# A nanobody against a SWIM-type domain protein

The surface this nanobody covers is a mix of helix, strand and loop on a SWIM-type domain-containing protein from Acidobacteriota. It offers small hydrophobic side chains, exposed tyrosines and charges of both signs.

Target sequence: MFILQSREQIQKAVERAKARHTLVRFVRFGEYLVRGAAGNFYTVKCEKRGSMKVVDCNCVAGTYGSECYHAASALSLHVGLAACRAH

Starting nanobody: EVQLVESGGGLVRAGGSLRLSCAASLRPSDLYYARFGWFRQDPGKEREFVAAIEWAGGETSYPDSVKGRFTISKDNARNAVYLQMNNLKPEDTAVYYCAVDLNKYPYYRPELYWGQGTQVTVSS

Backbone model:
Amino acid sequence: MFILQSREQIQKAVERAKARHTLVRFVRFGEYLVRGAAGNFYTVKCEKRGSMKVVDCNCVAGTYGSECYHAASALSLHVGLAACRAH
Amino acid sequence: EVQLVESGGGLVRAGGSLRLSCAASLRPSDLYYARFGWFRQDPGKEREFVAAIEWAGGETSYPDSVKGRFTISKDNARNAVYLQMNNLKPEDTAVYYCAVDLNKYPYYRPELYWGQGTQVTVSS
């Protein structure tokens, strides 16, 4: 998992997600399934821990704290949903 | 049964290059969903993630500490994964491990099978 530290990180994730057209399924607010190249799904959780915004993907890179396209794709959907909820 | 055999480690001067290889013994059906990684470890420390590749799509990921210097790749015909390490620094000195997750259980964390490791030593 990794911590979102800047607006630039979010903007890069949105652009990466647009370029790739990856399938993202909504499970619940803050939990998404992202389809991998093999047709399998990765679980991405977007949550707030205190003042920190944390993104966690169960792929190898995400498990060890690196950004991945699964997290970028889910985050793109999540920020849109969070804006709509406004609370 | 999963077996991983690393090779290609050795002694190199700072600024040099090495290419590590990981030969995987696993069924073709397991390989399609597989997620490979390279890790490294100094004595007494936790293993540090270095690179990952999704076999089916070839997507790669790296931490900032090696991005632009290290490249993970695969060879479908040989069932092998490689780590090209360029512009090596003394701090890259470690035992390097290949690892694989067969991705058999959706929604679960990776369950890694590990190789025995290969030593990389970078002298100044």

All structures and binding changes here are a computational model's predictions, not observations. Numbering is sequential along each chain, not by an antibody scheme. Every replacement is in the binder, and each trial is built on and compared with the running best.

## 1. K104R and E111N

Binder K104 and E111 lie in CDR3, neither in steady contact with the target. The predicted verdict on K104R with E111N is improved binding, and both are carried forward.

R104 only grazes target N40, and N111 makes no lasting contact. Nearby, binder P106 gains target Y42 and binder R109 rests against target T63, while binder Y107 and Y108 lose contacts. The benefit may come indirectly, from a resettled loop.

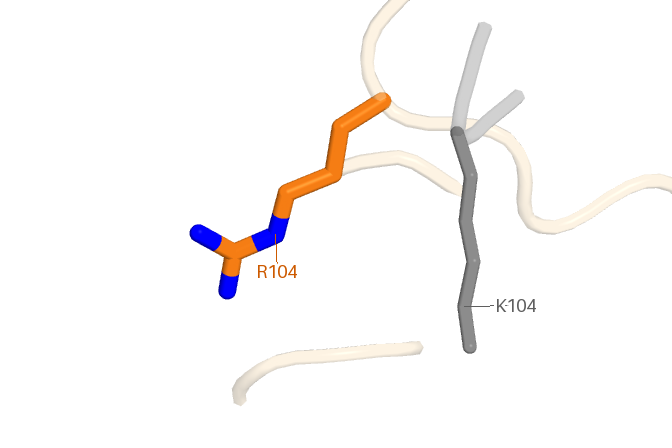
K104R, with no target residue near enough to draw; close-ups show old side chains in gray, new ones in orange and target residues in blue. These views use one predicted model apiece and draw its polar contacts as dashes; only those that persist from model to model count as bonds in the text.

## 2. Y33V and P110M

Binder Y33, in CDR1, lies against target A38, and P110, in CDR3, against target V60 and T63. Once Y33V and P110M are introduced, the nanobody becomes a weaker binder in the model.

V33 scarcely reaches A38. M110 adds target Y64, but binder R109 loses its salt bridge to target D56. Either the smaller residue at 33 or the loss of proline's rigidity could be responsible.

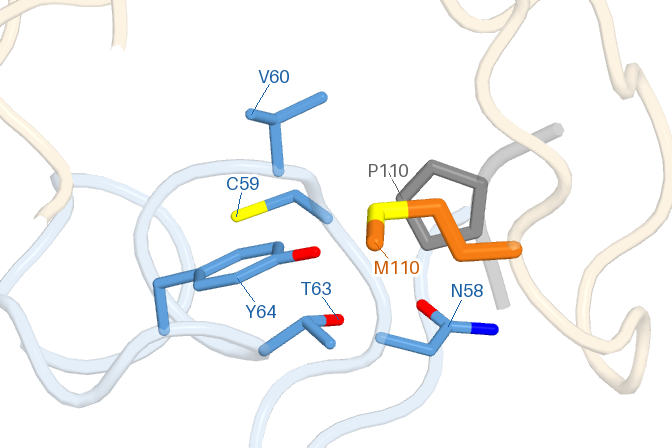
P110M with target N58, C59, V60, T63 and Y64.

## 3. G57D

Binder G57, in CDR2, just brushes target A37. Computed for G57D: weaker binding to the target.

D57 forms a salt bridge with target R20 and touches A37, so its own contacts do not explain the loss. The loop may need glycine's backbone freedom, or the new acid may crowd binder E59, which already pairs with R20.

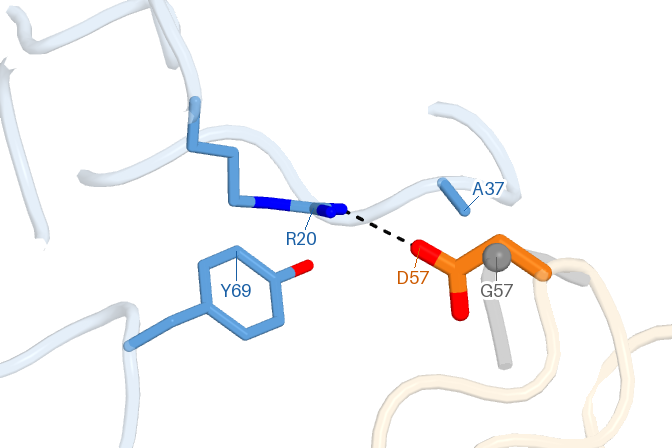
G57D with target R20, A37 and Y69.

## 4. E54W and T60Y

In CDR2, binder E54 hydrogen-bonds to target Y69 and the backbone of target A37, while binder T60 makes a backbone hydrogen bond to target R16. The predicted verdict on E54W with T60Y is greatly reduced binding.

The model cannot place this variant reliably. Tryptophan probably fits poorly where a carboxylate accepts hydrogen bonds, though the tyrosine may contribute.

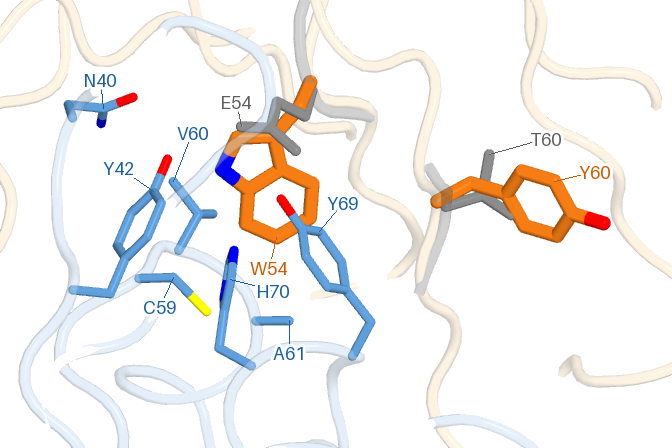
E54W and T60Y laid onto the earlier design's pose, with target N40, Y42, C59, V60, A61, Y69 and H70.

## 5. P110R

Binder P110 sits against target V60 and T63. Once P110R is introduced, the nanobody is predicted to become a much weaker binder.

No dependable binding geometry emerges, and here a single replacement is responsible. A long, charged side chain likely suits this small, mostly nonpolar patch poorly, and the loop also loses proline's constraint.

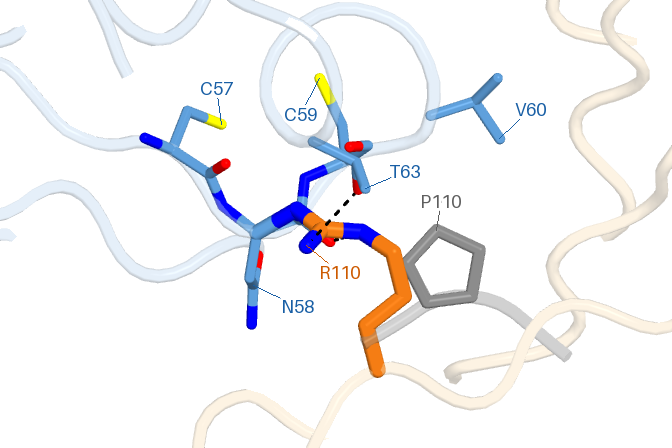
P110R with target C57, N58, C59, V60 and T63.

## 6. Y32F and R109V

Binder Y32, in CDR1, touches target A38. Binder R109 forms a salt bridge with target D56 and hydrogen-bonds to target T63 and the C57 backbone. Computed for Y32F with R109V: far weaker binding to the target.

The complex is too uncertain to read. Y32F removes only a hydroxyl, whereas valine can supply none of arginine's polar bonds, making R109V the likelier cause.

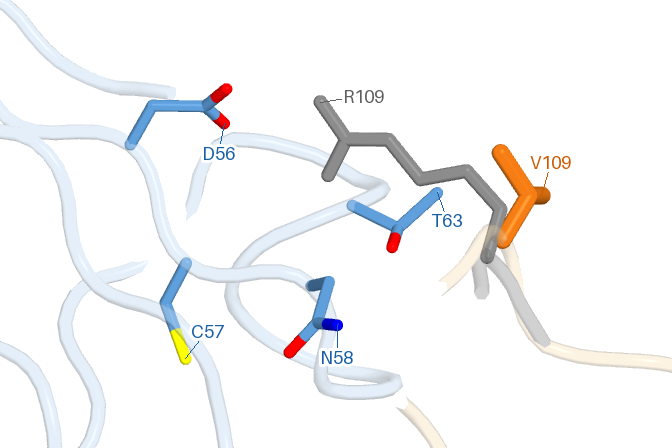
R109V with target D56, C57, N58 and T63.

## 7. E59R and S61D

In CDR2, binder E59 forms salt bridges with target R16 and R20 and leans on target Y69. Binder S61 hydrogen-bonds to the backbone of target E67. The predicted verdict on E59R with S61D is reduced binding.

R59 hydrogen-bonds to Y69 but puts positive charge beside R20. D61 touches target A61 and C68 and bonds to the Y69 backbone. Trading attraction for repulsion plausibly outweighs these gains.

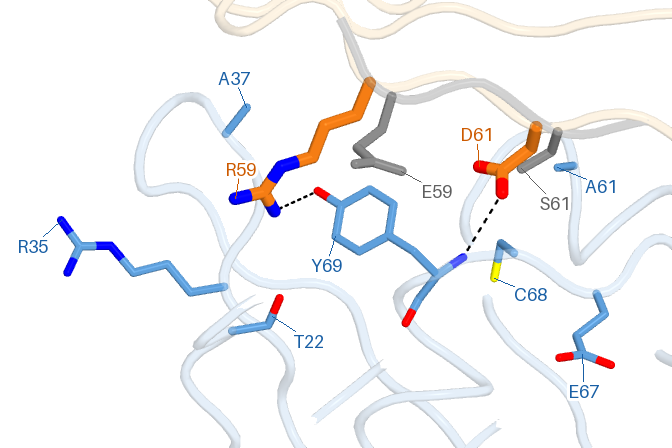
E59R and S61D with target T22, R35, A37, A61, E67, C68 and Y69.

## 8. E59D and R109H

Binder E59 pairs with target R16 and R20, and binder R109 with target D56. Once E59D and R109H are introduced, the nanobody becomes a far weaker binder in the model.

Its position on the target is unresolved. Aspartate keeps the charge with less reach, and histidine is shorter than arginine and mostly neutral, so either set of salt bridges could suffer.

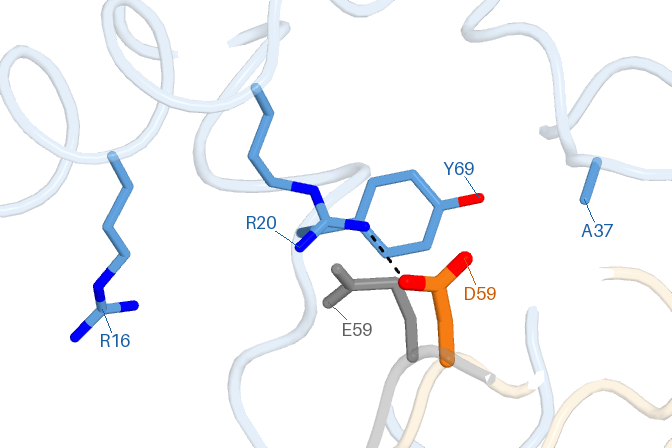
E59D with target R16, R20, A37 and Y69.

## 9. S61R and Y107D

Binder S61 bonds to the backbone of target E67, and binder Y107, in CDR3, makes a backbone hydrogen bond to target N58. Computed for S61R with Y107D: much weaker binding to the target.

There is no trustworthy structure to inspect. Arginine may be too large for the serine's place, or CDR3 may miss its aromatic ring; the pair cannot be separated.

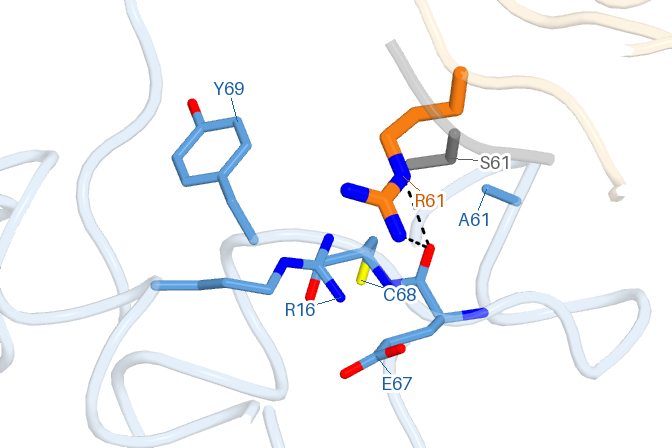
S61R with target R16, A61, E67, C68 and Y69.

## 10. T60R and P110F

Binder T60 has its backbone hydrogen bond to target R16, and binder P110 contacts target V60 and T63. The predicted verdict on T60R with P110F is sharply reduced binding.

The model settles on no convincing arrangement. R60 would bring positive charge near R16, and phenylalanine may overfill the proline's site.

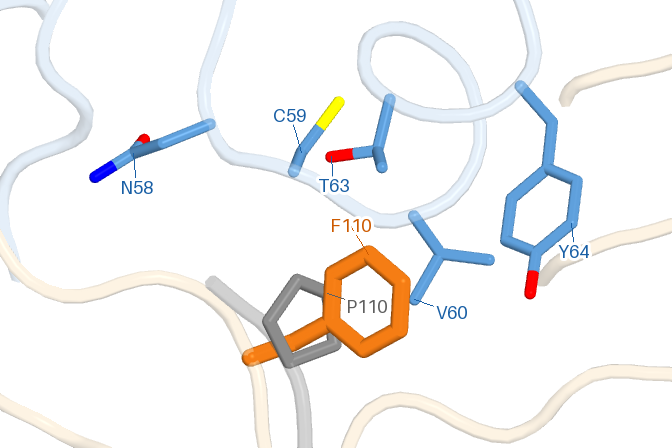
P110F with target N58, C59, V60, T63 and Y64.

## 11. E54Q

Binder E54 hydrogen-bonds to target Y69 and the A37 backbone. Once E54Q is introduced, the nanobody is expected to become a much weaker binder.

The variant cannot be positioned with confidence. Glutamine keeps nearly the same shape but loses the charge and swaps an acceptor oxygen for a donor group. This suggests that the site wants the carboxylate itself.

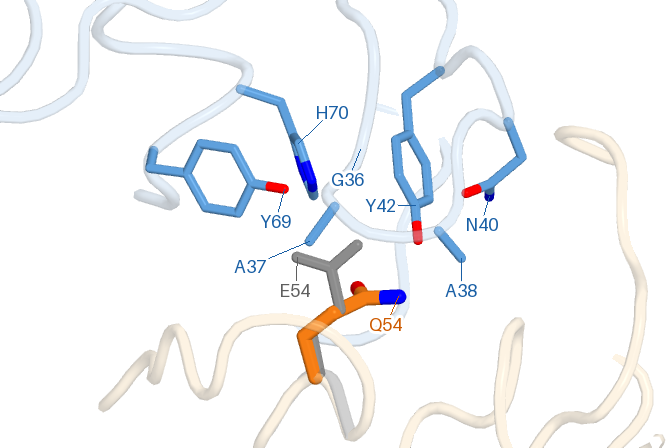
E54Q laid onto the earlier design's pose, with target G36, A37, A38, N40, Y42, Y69 and H70.

## 12. T60D

Binder T60 meets target R16 through a backbone hydrogen bond. Computed for T60D: tighter binding to the target. It joins R104 and N111 in the running best.

D60 only skims R16, while binder E54 gains contact with target A37. Direct contacts explain little. Negative charge near the target's arginines may help at a distance, consistent with the poor prediction for the variant carrying T60R.

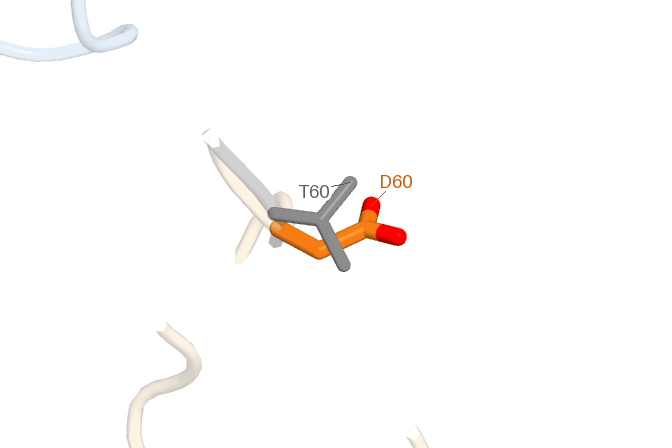
T60D, with no target residue near enough to draw.

## 13. R109G and P110V

Binder R109 bonds to target D56 and T63, and binder P110 lies against target V60 and T63. The predicted verdict on R109G with P110V is greatly reduced binding.

V110 keeps the proline's partners, but G109 has no steady contact. Binder framework residues F39 and F49 also lose V60, and binder E54 loses its bond to the target A37 backbone. Removing the arginine probably loosens the wider interface, though valine may share the blame.

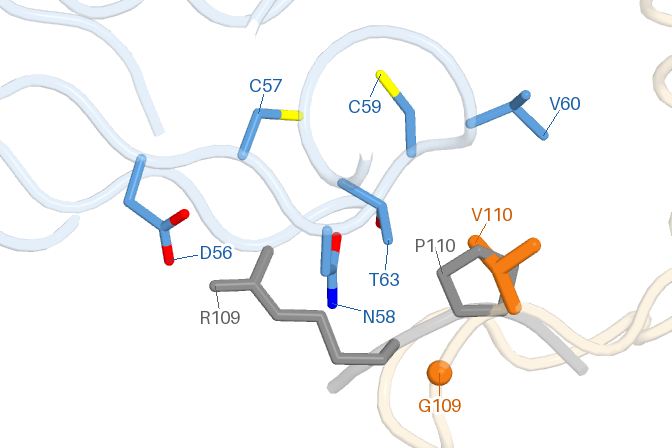
R109G and P110V with target D56, C57, N58, C59, V60 and T63.

## 14. Y32R and L112V

Binder Y32 rests on target A38, and L112, in CDR3, on target Y64. Once Y32R and L112V are introduced, the nanobody becomes a far weaker binder in the model.

No reliable complex results. Arginine is a poor partner for alanine's methyl group, and valine may fall short of Y64, so either nonpolar contact could be at stake.

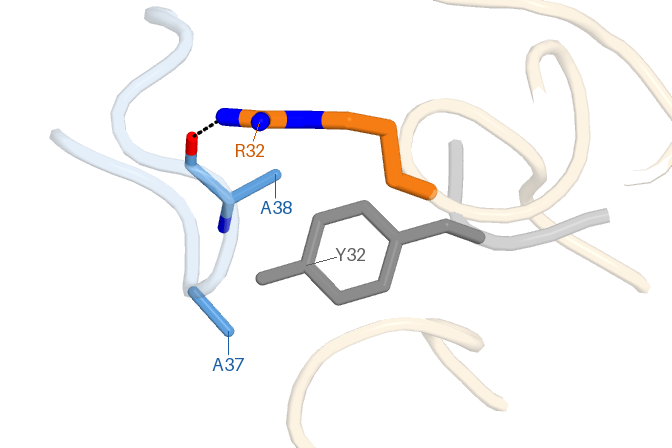
Y32R with target A37 and A38.

## 15. A52M and Y108H

Binder A52, in CDR2, touches target V60, and Y108, in CDR3, grazes target N58. Computed for A52M with Y108H: much weaker binding to the target.

M52 reaches target V60 and A61, and H108 still only grazes N58. Target Y42 gains a hydrogen bond from binder R35 but loses its packing with binder E54. These shifts hardly explain so large a loss; methionine may crowd a space suited to alanine.

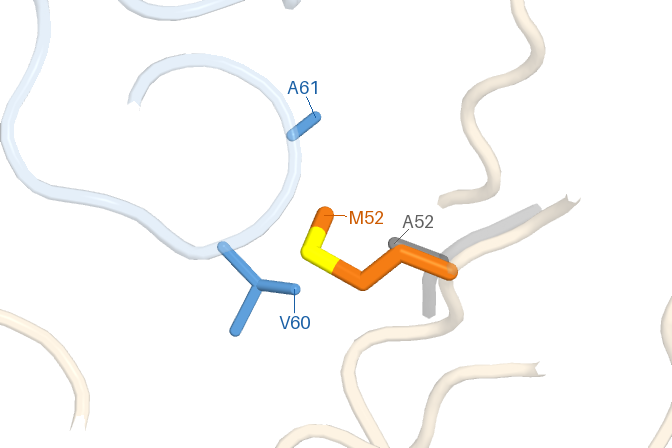
A52M with target V60 and A61.

## 16. R35T and Y108E

Binder R35, in CDR1, lies against target Y42, and binder Y108 has only a glancing contact with target N58. The predicted verdict on R35T with Y108E is improved binding, and both enter the running best.

T35 and binder D101 now touch target V60, and E108 makes a backbone hydrogen bond to N58. Binder E54 and P106 give up Y42, while P106 gains target F41 and a backbone-to-backbone bond with target T43. Removing the long arginine may let CDR3 settle against this strand, but neither replacement is tested alone.

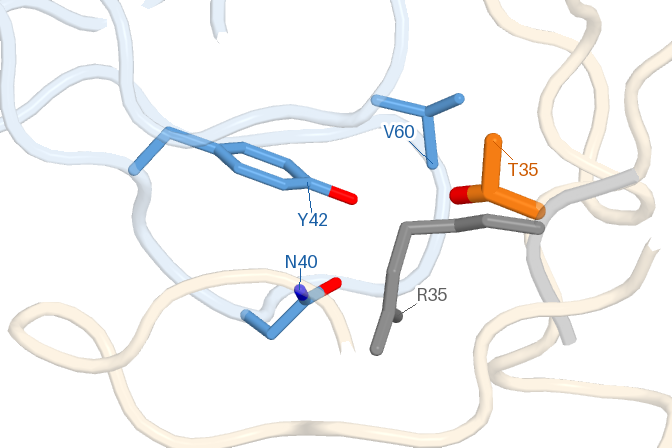
R35T with target N40, Y42 and V60.

## 17. E54P and E108G

Binder E54 now hydrogen-bonds to target Y69, H70 and the A37 backbone, and binder E108 has its backbone bond to target N58. Once E54P and E108G are introduced, the nanobody is predicted to become a weaker binder.

G108 keeps that bond, which needs no side chain. P54 makes no lasting contact, and binder F39 and F49 lose target V60. The missing carboxylate is the likelier cause, though the contacts do not explain why this loss is milder than with E54Q.

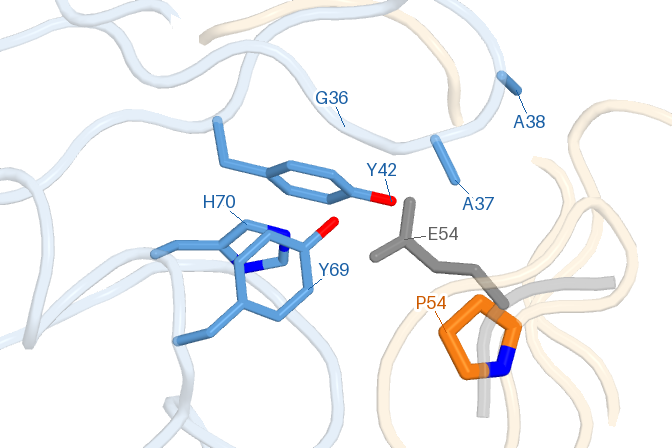
E54P with target G36, A37, A38, Y42, Y69 and H70.

## The overall best design

The design from trial 16 carries R35T, T60D, K104R, Y108E and E111N. It is predicted to bind far better than the start, with a confidently modelled interface.

Final nanobody: EVQLVESGGGLVRAGGSLRLSCAASLRPSDLYYATFGWFRQDPGKEREFVAAIEWAGGEDSYPDSVKGRFTISKDNARNAVYLQMNNLKPEDTAVYYCAVDLNRYPYERPNLYWGQGTQVTVSS

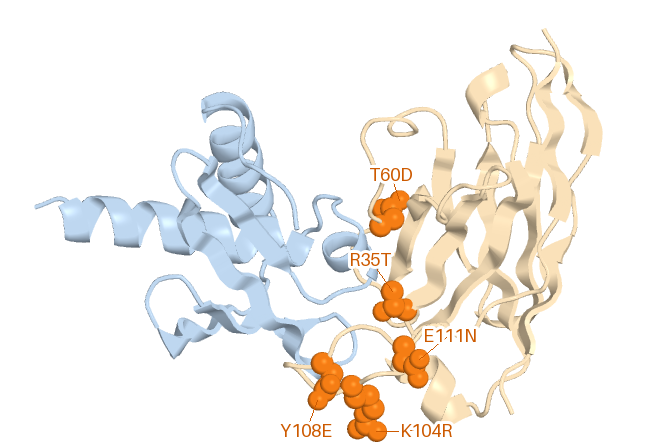
The whole final complex, with the target pale blue, the binder pale orange and side chains that differ from the start as orange spheres.

## What this target wants

The predictions favor a nonpolar center with polar anchors around it. Binder T35, F39, F49, A52, P110 and L112 cover target V60, A61, T63 and Y64, while binder Y32 and Y33 cover target A38. Keep proline at binder 110 and, less certainly, alanine at 52.

The anchors are binder E54, facing target Y69, H70 and the A37 backbone, and binder R109, reaching target D56, C57 and T63. Every variant altering either fares worse, although only E54 is tested alone. Near target R16 and R20, the model prefers glutamate at binder 59 and aspartate at 60, but glycine at 57. Binder P106 and E108 add backbone bonds to target T43 and N58.

The predictions argue against positive charge facing the target's arginines, bulk beside target V60, and even conservative changes to the anchors. Their gains come from positions with little or no side-chain bonding to the target, and an added salt bridge alone does not ensure tighter predicted binding.